User: The target is a NUDIX hydrolase from Streptomycetaceae: MGQDQQPALTSPERESTVSTEEDTTPEIIRLTADVVCARDGAVLLIERGWPPHKGRLALPGGHVDPGETSRTAAARELLEETGVHVDPDDLTLIGIYDTPDRDPRGRYVTAAYLVSVPADTTAQAQDDAAAICWKPLHDTGHLAFDHSEIVAAAQGRHNAPF

The starting binder is a nanobody: EVQLVESGGGLVQPGGSLRLSCVGSGRGFRTAPLGWYRQAPGQEPEFLARIFEDGGTTYADSVKGRFTISRDLAKSTVYLQMDYLKPEDTAVYYCNADLSGTVRDAWGQGTQVTVSS

A model of the two together, with the target as the first chain:
């Protein structure tokens, strides 16, 4: 059926100048995965070079590809962006972050994962322009998007007595 | 590795129309979300529109109803049709490919649009 309004039910005697929408089309939600990669109490972060949030640090991550689970995507994006290799089975799901306006570029939902890596793990940008750093989990500054919330949730799990 | 080249900018009167083109090449161009941003002098860049591989689109409120993003896969080109242009639309317009949904993008060089009577 057409995506446009079907005015069959409209009575046009007096429409508001604001578009009345009968759009019941289900919202397309795009899935990403992000990783809190922890090393000795620090988290691996990448500086964003462009909007939104230019200049802020962000978690490694990216799109979940067709046919891919978010767990596999998390491990893949970590490797591609930072050179850090992890077994996807070592990732722990922190949660799903789905606030509708968390990314102004579209309706994005992210699956956030936590992984711990050995103290001697090194990382390097796979893009010459990217700046990579390790920041203490408790002192990351104000991260891009909702990534501060994700790191805070990871910090709770990382320090949990169980 | 993705390269983007914008064209189609210029001087246009208020109320006029203009179509920008962005020709892309390189691995990932056909599948990446593609979009347009603009930056006026002394301003932060502004997101305008995005088109996804599945054809879905998203628009910033400032341009919704006036701007239309589209693409031609055979020509490896994404377009921005701009209608009812206003002086506040004056900016450099940039084409974008989102190669990693969180942290990496490819950008064109920009094309100037000037709306002035």
């Amino acid at each position: 059926m057409g995506q446009d309004q079907q005015p069959a039910l409209t009575s046009p005697e007096r429409e508001s100048t604001v578009s009345t929408e009968e759009d019941t089309t289900p919202e397309i939600i795009r899935l990403t995965a992000d990783v809190v990669c922890a090393r000795d109490g620090a988290v691996l972060l990448i500086e964003r070079g462009w909007p939104p949030h230019k200049g802020r640090l962000a978690l490694p991550g990216g799109h979940v590809d067709p046919g891919e689970t978010s767990r596999t995507a998390a491990a893949r994006e970590l490797l591609e962006e930072t050179g850090v290799h992890v077994d996807p089975d070592d990732l722990t799901l922190i949660g799903i972050y789905d606030t509708p306006d968390r990314d102004p570029r579209g309706r994005y939902v992210t699956a956030a994962y936590l992984v711990s890596v050995p103290a001697d793990t090194t990382a390097q940008a796979q893009d010459d322009a990217a700046a990579i750093c390790w920041k203490p989990l408790h002192d990351t500054g104000h991260l891009a998007f909702d990534h501060s919330e994700i790191v805070a949730a990871a910090q709770g799990r990382h320090n949990a007595p169980f | 590795e993705v390269q983007l080249v914008e064209s189609g900018g210029g001087l246009v009167q208020p109320g006029g129309s203009l179509r920008l083109s962005c020709v892309g090449s390189g691995r990932g161009f056909r599948t990446a979300p593609l979009g347009w941003y603009r930056q006026a002098p002394g301003q932060e860049p502004e997101f305008l529109a995005r088109i996804f591989e599945d054809g879905g689109t998203t628009y910033a409120d400032s341009v919704k109803g006036r701007f239309t993003i589209s693409r031609d896969l055979a020509k490896s080109t994404v377009y921005l049709q701009m209608d009812y242009l206003k002086p506040e639309d004056t900016a450099v317009y940039y084409c974008n490919a989102d190669l990693s949904g969180t942290v990496r993008d490819a950008w064109g060089q920009g094309t100037q649009v000037t709306v002035s009577s």

How does it sit on the target?

Model: All structures and binding effects here are predictions; none of these binders has been made or tested. Numbering runs sequentially along each chain, without an antibody scheme.

The binder's CDR3 lies against an acidic patch. Its R104 forms salt bridges with target E77, E80 and E81, S100 hydrogen-bonds to target E77, T102 bonds to target D34 and R48, and V103 rests on target I46 and E81.

In CDR2, F52 lies against target R30 and Y108, D54 pairs with target R30, and T58 meets target R105 and G106. Binder R50 hydrogen-bonds to target Y108, close to the like-charged R105. Framework residues Y37, P45, F47 and W107 cover the target loops bearing W50, P51, P104 and R105.

User: How is binding affected by D105N?

Model: Positively, by prediction, and this variant becomes the running best. Neither aspartate nor asparagine at this CDR3 position holds a steady target contact, so the contacts don't explain the gain. Removing a negative charge from a loop facing an acidic patch may help.

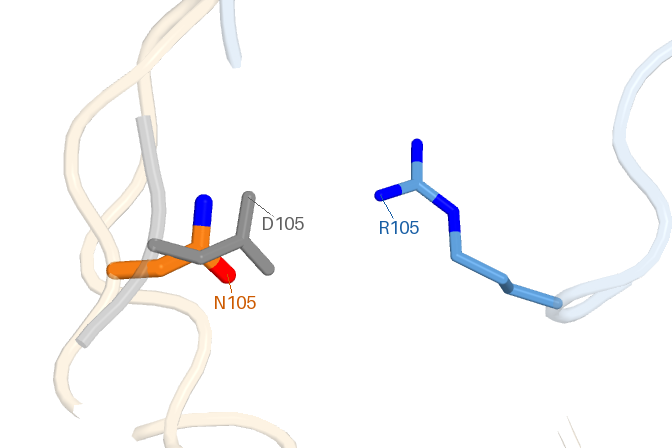
D105N with target R105, showing the old side chain in gray, the new one in orange and the target in blue. The close-ups each come from a single predicted structure, whose polar contacts are dashed; only those that persist from model to model count as bonds in the text.

User: Is D54Y an improvement over the running best?

Model: No, it is predicted to be a large step backward. Binder D54 forms a salt bridge with target R30, whereas tyrosine leans on target I28. Binder E53 takes over the bridge, but F52 loses its contact with that arginine. The original acid and ring arrangement seems hard to replace.

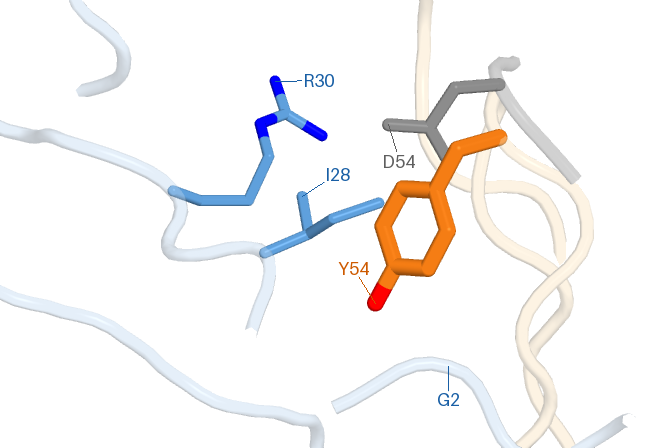
D54Y with target I28 and R30.

User: Is binding preserved with P33Y?

Model: No, predicted binding falls sharply. The CDR1 proline only grazes target H63 and Y108. Tyrosine presses against both, but binder S100 loses its hydrogen bonds to target E77 and the H63 backbone, and T102 loses one to the target L59 backbone. The added bulk probably unseats CDR3.

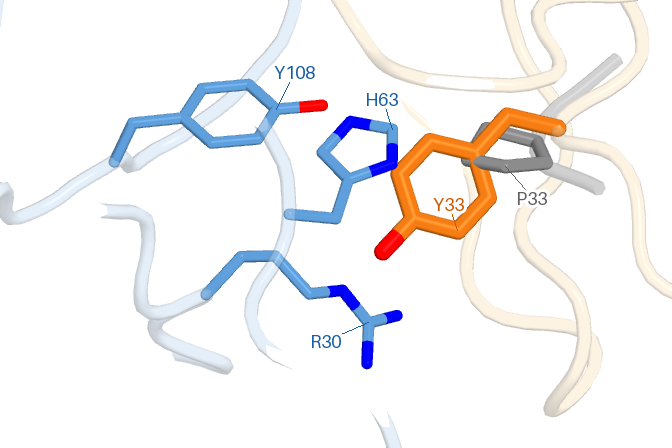
P33Y with target R30, H63 and Y108.

User: Evaluate the effect of D98N on affinity.

Model: Predicted affinity decreases. In CDR3, D98 lightly touches target H63 and R105, and asparagine keeps only the touch on H63. Hydrogen bonds from binder S100 to the target H63 backbone and from T102 to target E81 also disappear. A negative charge near target R105 may help position the loop.

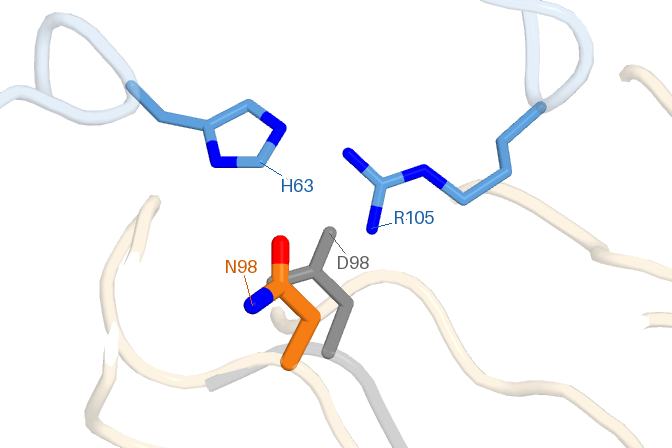
D98N with target H63 and R105.

User: What does F52H do to binding?

Model: It weakens it in the prediction. Histidine still lies against target R30, but replaces phenylalanine's packing on target Y108 with a hydrogen bond. Binder S100 also loses its bonds to target H63 and E77. A larger, less polar ring apparently suits this CDR2 site better.

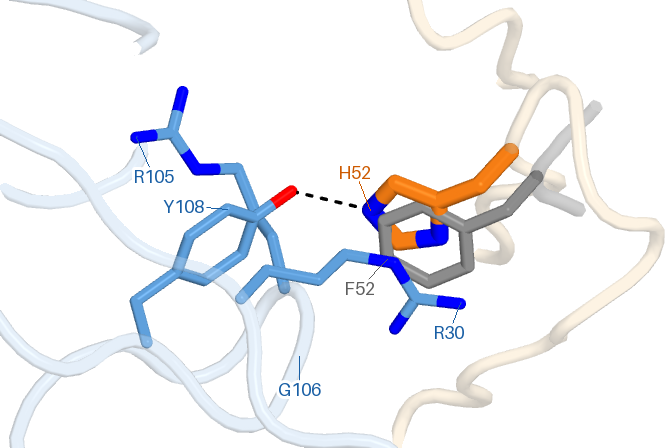
F52H with target R30, R105, G106 and Y108.

User: Does V103N improve on the running best?

Model: Yes, it is a predicted improvement, and it is carried forward with D105N. Going into this step, the CDR3 valine is modelled against target A129. Asparagine instead hydrogen-bonds to the backbone of target E47 and G49 and rests on R48. An amide can both donate and accept hydrogen bonds, which suits exposed backbone and plausibly outweighs a lost backbone bond between binder T102 and target G61.

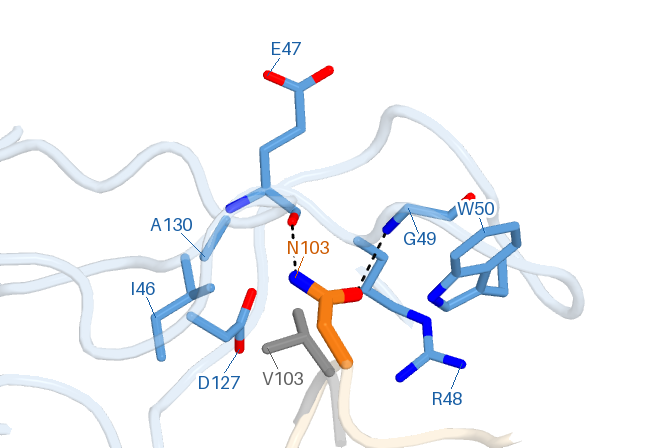
V103N with target I46, E47, R48, G49 and W50.

User: Does binding hold up with T102V?

Model: It is predicted to hold and improve, so T102V joins the running best. The CDR3 threonine sits against target I46 and R48 and bonds to E81 through both side chain and backbone. Valine gives up the side-chain bond, keeps the rest and adds contact with target A58. A methyl in place of the hydroxyl seems to fit this partly nonpolar pocket better.

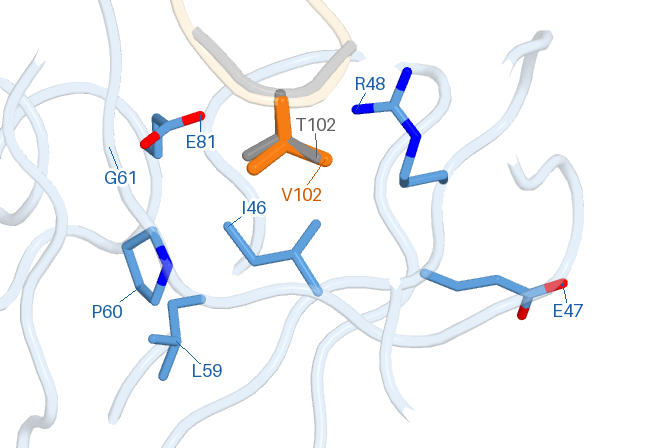
T102V with target I46, R48 and E81.

User: What effect does T58L have on affinity?

Model: Computed affinity drops steeply. In CDR2, T58 nestles against target R105 and G106 and hydrogen-bonds to the R105 backbone. Leucine, bulkier and without a hydroxyl, retains only the packing against R105. This target loop likely prefers a small partner that can bond to its backbone.

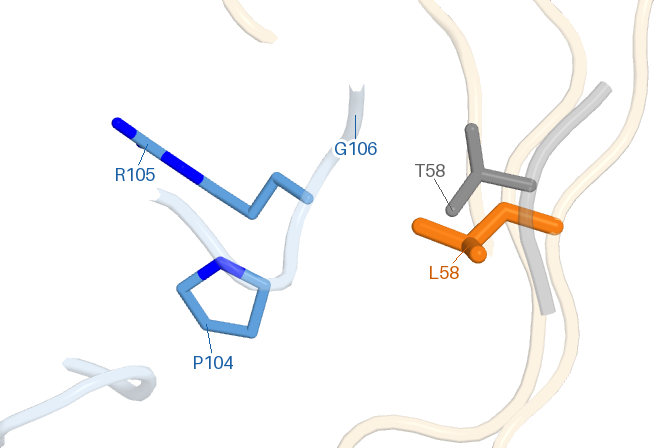
T58L with target P104, R105 and G106.

User: How is binding affected by R104N?

Model: It isn't, really, according to the prediction, and the running best keeps arginine. Binder R104 forms salt bridges with target E77 and E80 and touches D127, while asparagine makes no lasting contact. The bridges may be worth little overall, offset by repulsion from nearby target R76 and the cost of stripping water from charges.

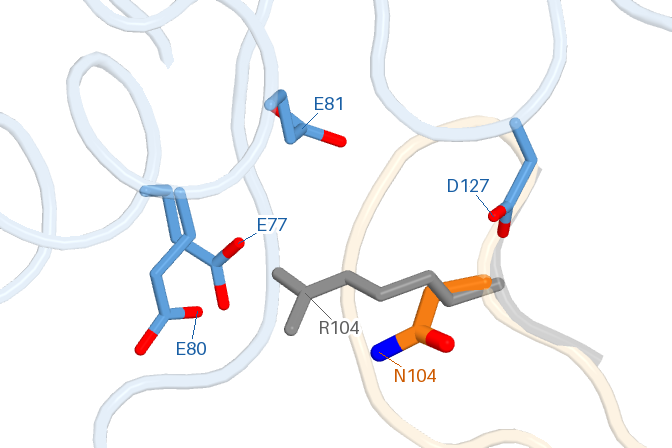
R104N with target E77, E80, E81 and D127.

User: Is T57A better than the running best?

Model: No, it is predicted to be on par, and it isn't retained. Unlike its CDR2 neighbor T58, this position has no stable target contact with either side chain, which fits the lack of effect.

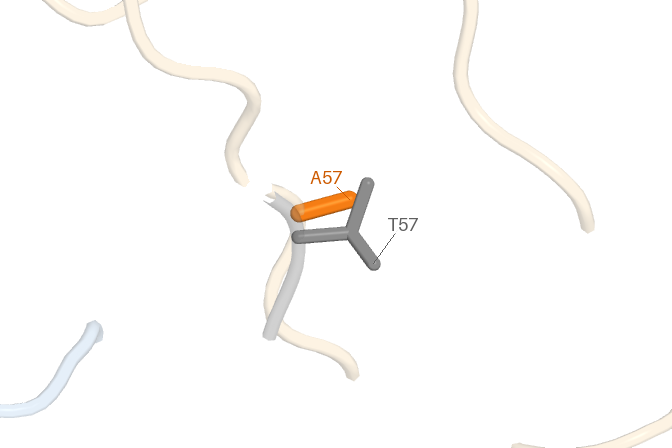
T57A, with no target residue close enough to draw.

User: Is binding preserved with G101L?

Model: No, modelled binding is greatly reduced. The CDR3 glycine skims target G61, G62, E77 and E81. Leucine reaches target T32, G62, H63 and Y108, and its backbone bonds to target R48 and R105. However, binder S100 loses its bonds to target H63 and E77, and V102 comes away from target R48. Making room for a side chain appears to disturb the loop's fit.

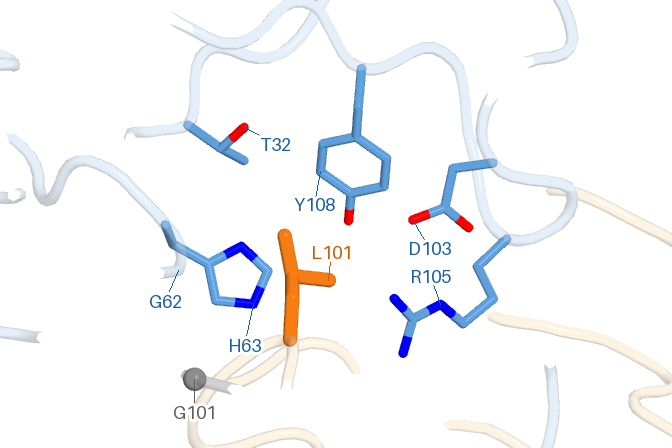
G101L, with the old binder laid onto the new pose, beside target T32, G62, H63, R105 and Y108.

User: Evaluate the effect of E53K on affinity.

Model: There is no discernible predicted effect, so E53 stays. Neither glutamate nor lysine steadily engages the target from this CDR2 position, which probably explains why even a charge reversal is tolerated.

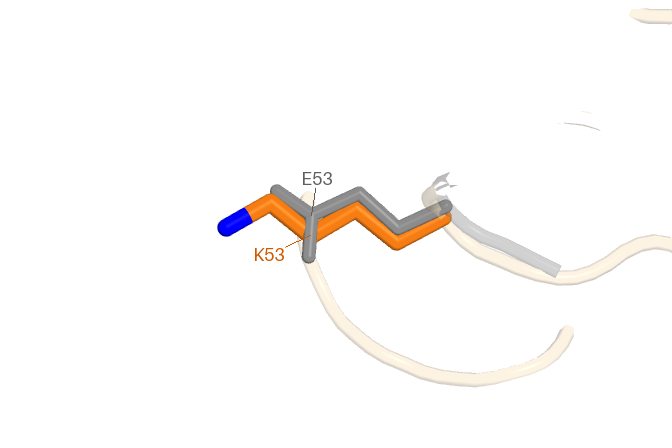
E53K, with no target residue near enough to show.

User: How does binding respond to R30N in the binder?

Model: Predicted binding hardly changes, and the running best stands. The binder's R30 sits in CDR1 without a consistent target contact, and asparagine finds none either.

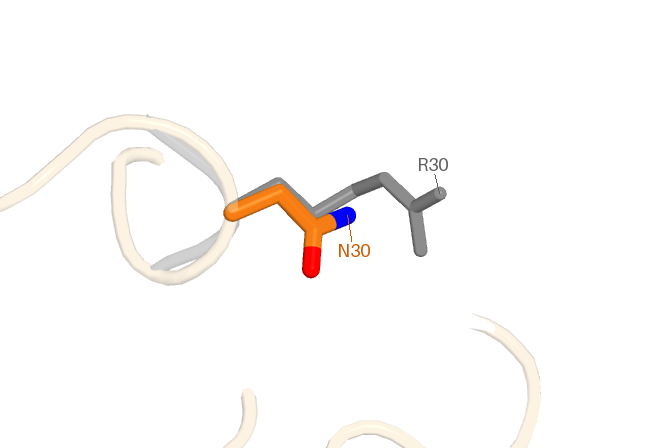
Binder R30N, with no target residue close enough to draw.

User: Is G56Y an improvement over the running best?

Model: No, the prediction is far worse. This CDR2 glycine just brushes target R30. Tyrosine reaches target I28, while binder T58 loses its packing against target R105. The large ring may push CDR2 out of its close fit.

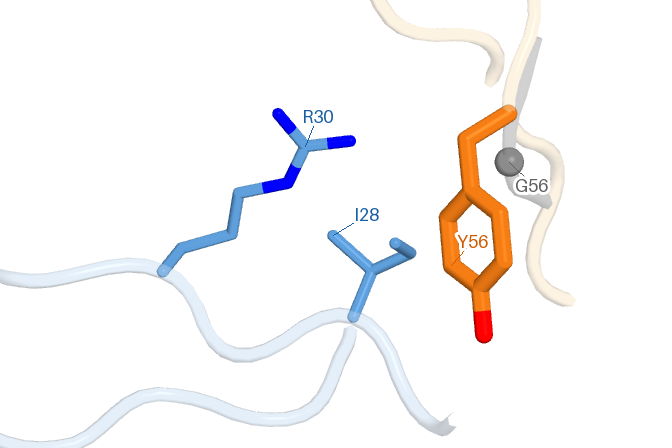
G56Y with target I28 and R30.

User: Does the V102G variant preserve binding?

Model: No, binding is expected to be much weaker. Valine fits against target I46, R48 and A58, whereas glycine makes only glancing contacts and loses the backbone bond to target E81. Binder S100 and N103 shed hydrogen bonds too. An emptied pocket and a more flexible CDR3 could both contribute.

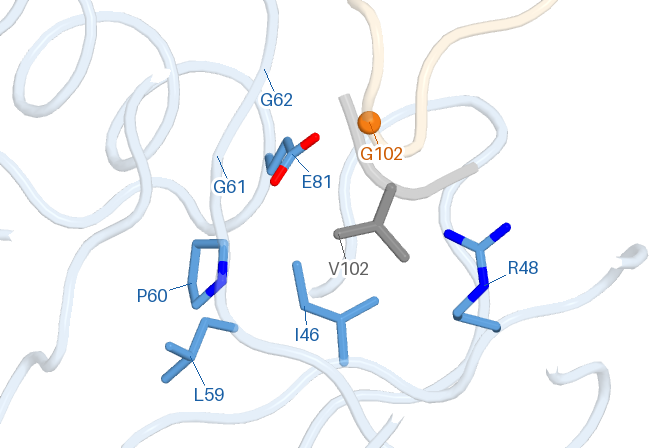
V102G with target I46, R48, G61, G62 and E81.

User: Assess what F52M does to affinity.

Model: Predicted affinity decreases greatly. Phenylalanine spans target R30 and Y108, but methionine contacts only R30. Being nonpolar is apparently not enough here, and a flexible chain may be a poor substitute for a flat ring.

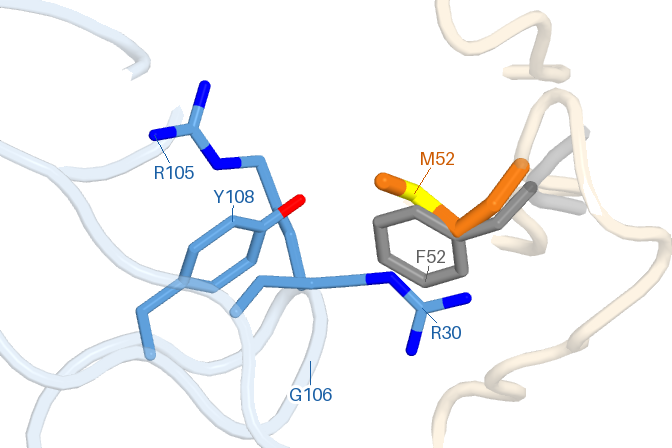
F52M with target R30, R105, G106 and Y108.

User: How is binding affected by F52R?

Model: Negatively, in the prediction. Arginine leaves target R30 and Y108 for R105 and G106, and the binder shifts. Framework contacts from P45 to target P51 and from F47 to target R105 are lost, while binder E53 gains a salt bridge to target R30. The new arrangement seems to compensate only partly for the missing ring.

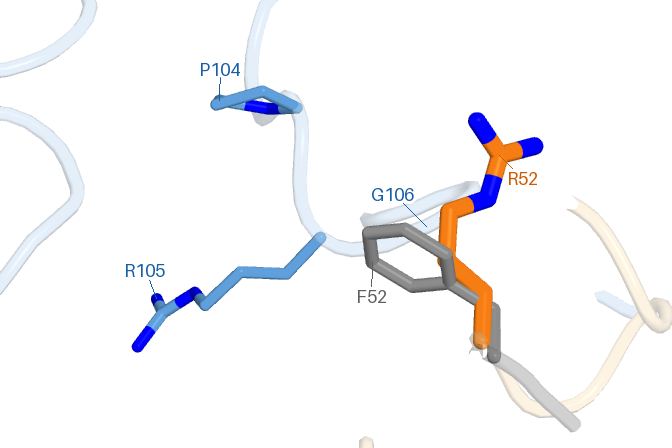
F52R, with the old binder laid onto the new pose, beside target P104, R105 and G106.

User: Is D98N an improvement when made on the current running best?

Model: No, it is again a predicted step backward. Binder D98 now hydrogen-bonds to target H63, which asparagine only grazes. The setback in both backgrounds suggests that the carboxylate itself matters.

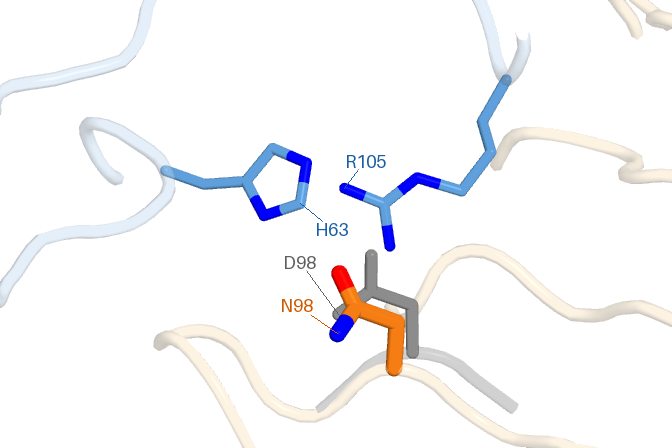
D98N in the running best, with target H63 and R105.

User: Which design is best overall?

Model: The one carrying T102V+V103N+D105N. It is predicted to bind far better than the starting design, with a confidently modelled interface. All three mutations lie in CDR3, and each improves the prediction at its own step.

Its sequence is: EVQLVESGGGLVQPGGSLRLSCVGSGRGFRTAPLGWYRQAPGQEPEFLARIFEDGGTTYADSVKGRFTISRDLAKSTVYLQMDYLKPEDTAVYYCNADLSGVNRNAWGQGTQVTVSS

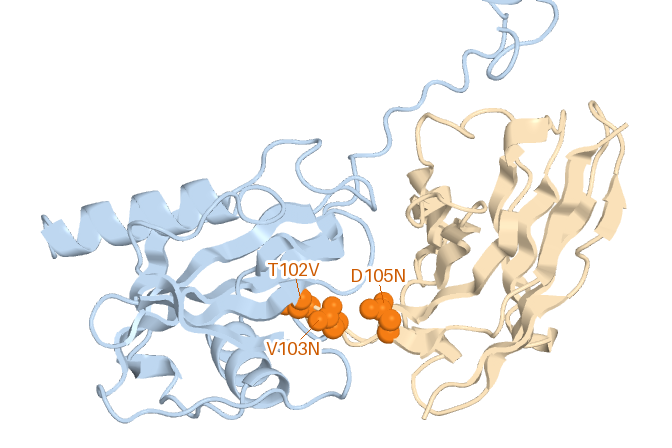
The whole final complex, with the target in pale blue, the binder in pale orange and the side chains of T102V+V103N+D105N as orange spheres.

User: What does this target want from a binder?

Model: The predictions favor a closely fitted CDR3. That means a compact nonpolar valine at 102 against target I46, R48 and A58, an amide at 103 for the backbone of target E47 and G49, and aspartate at 98 beside target H63. Glycine is preferred to leucine at 101, and asparagine to aspartate at 105. The bonds from binder S100 to target H63 and E77 look worth protecting, since several weaker predicted binders lose them.

In CDR2, they favor a nonpolar aromatic ring at 52 against target R30 and Y108, an acid at 54 for target R30, and a small hydroxyl-bearing residue at 58 for the target R105 backbone. Binder R50 and the framework contacts with target W50, P51 and R105 complete the interface, though no mutation probes them. Binder positions 30, 53, 57 and 104 tolerate the substitutions tried, despite the salt bridges at 104.

The predictions argue against adding bulk at binder positions 33, 54, 56, 58 or 101, removing the side chain at 102, neutralizing D98 or replacing F52. A new contact tends not to pay when it costs the neighboring residues their fit.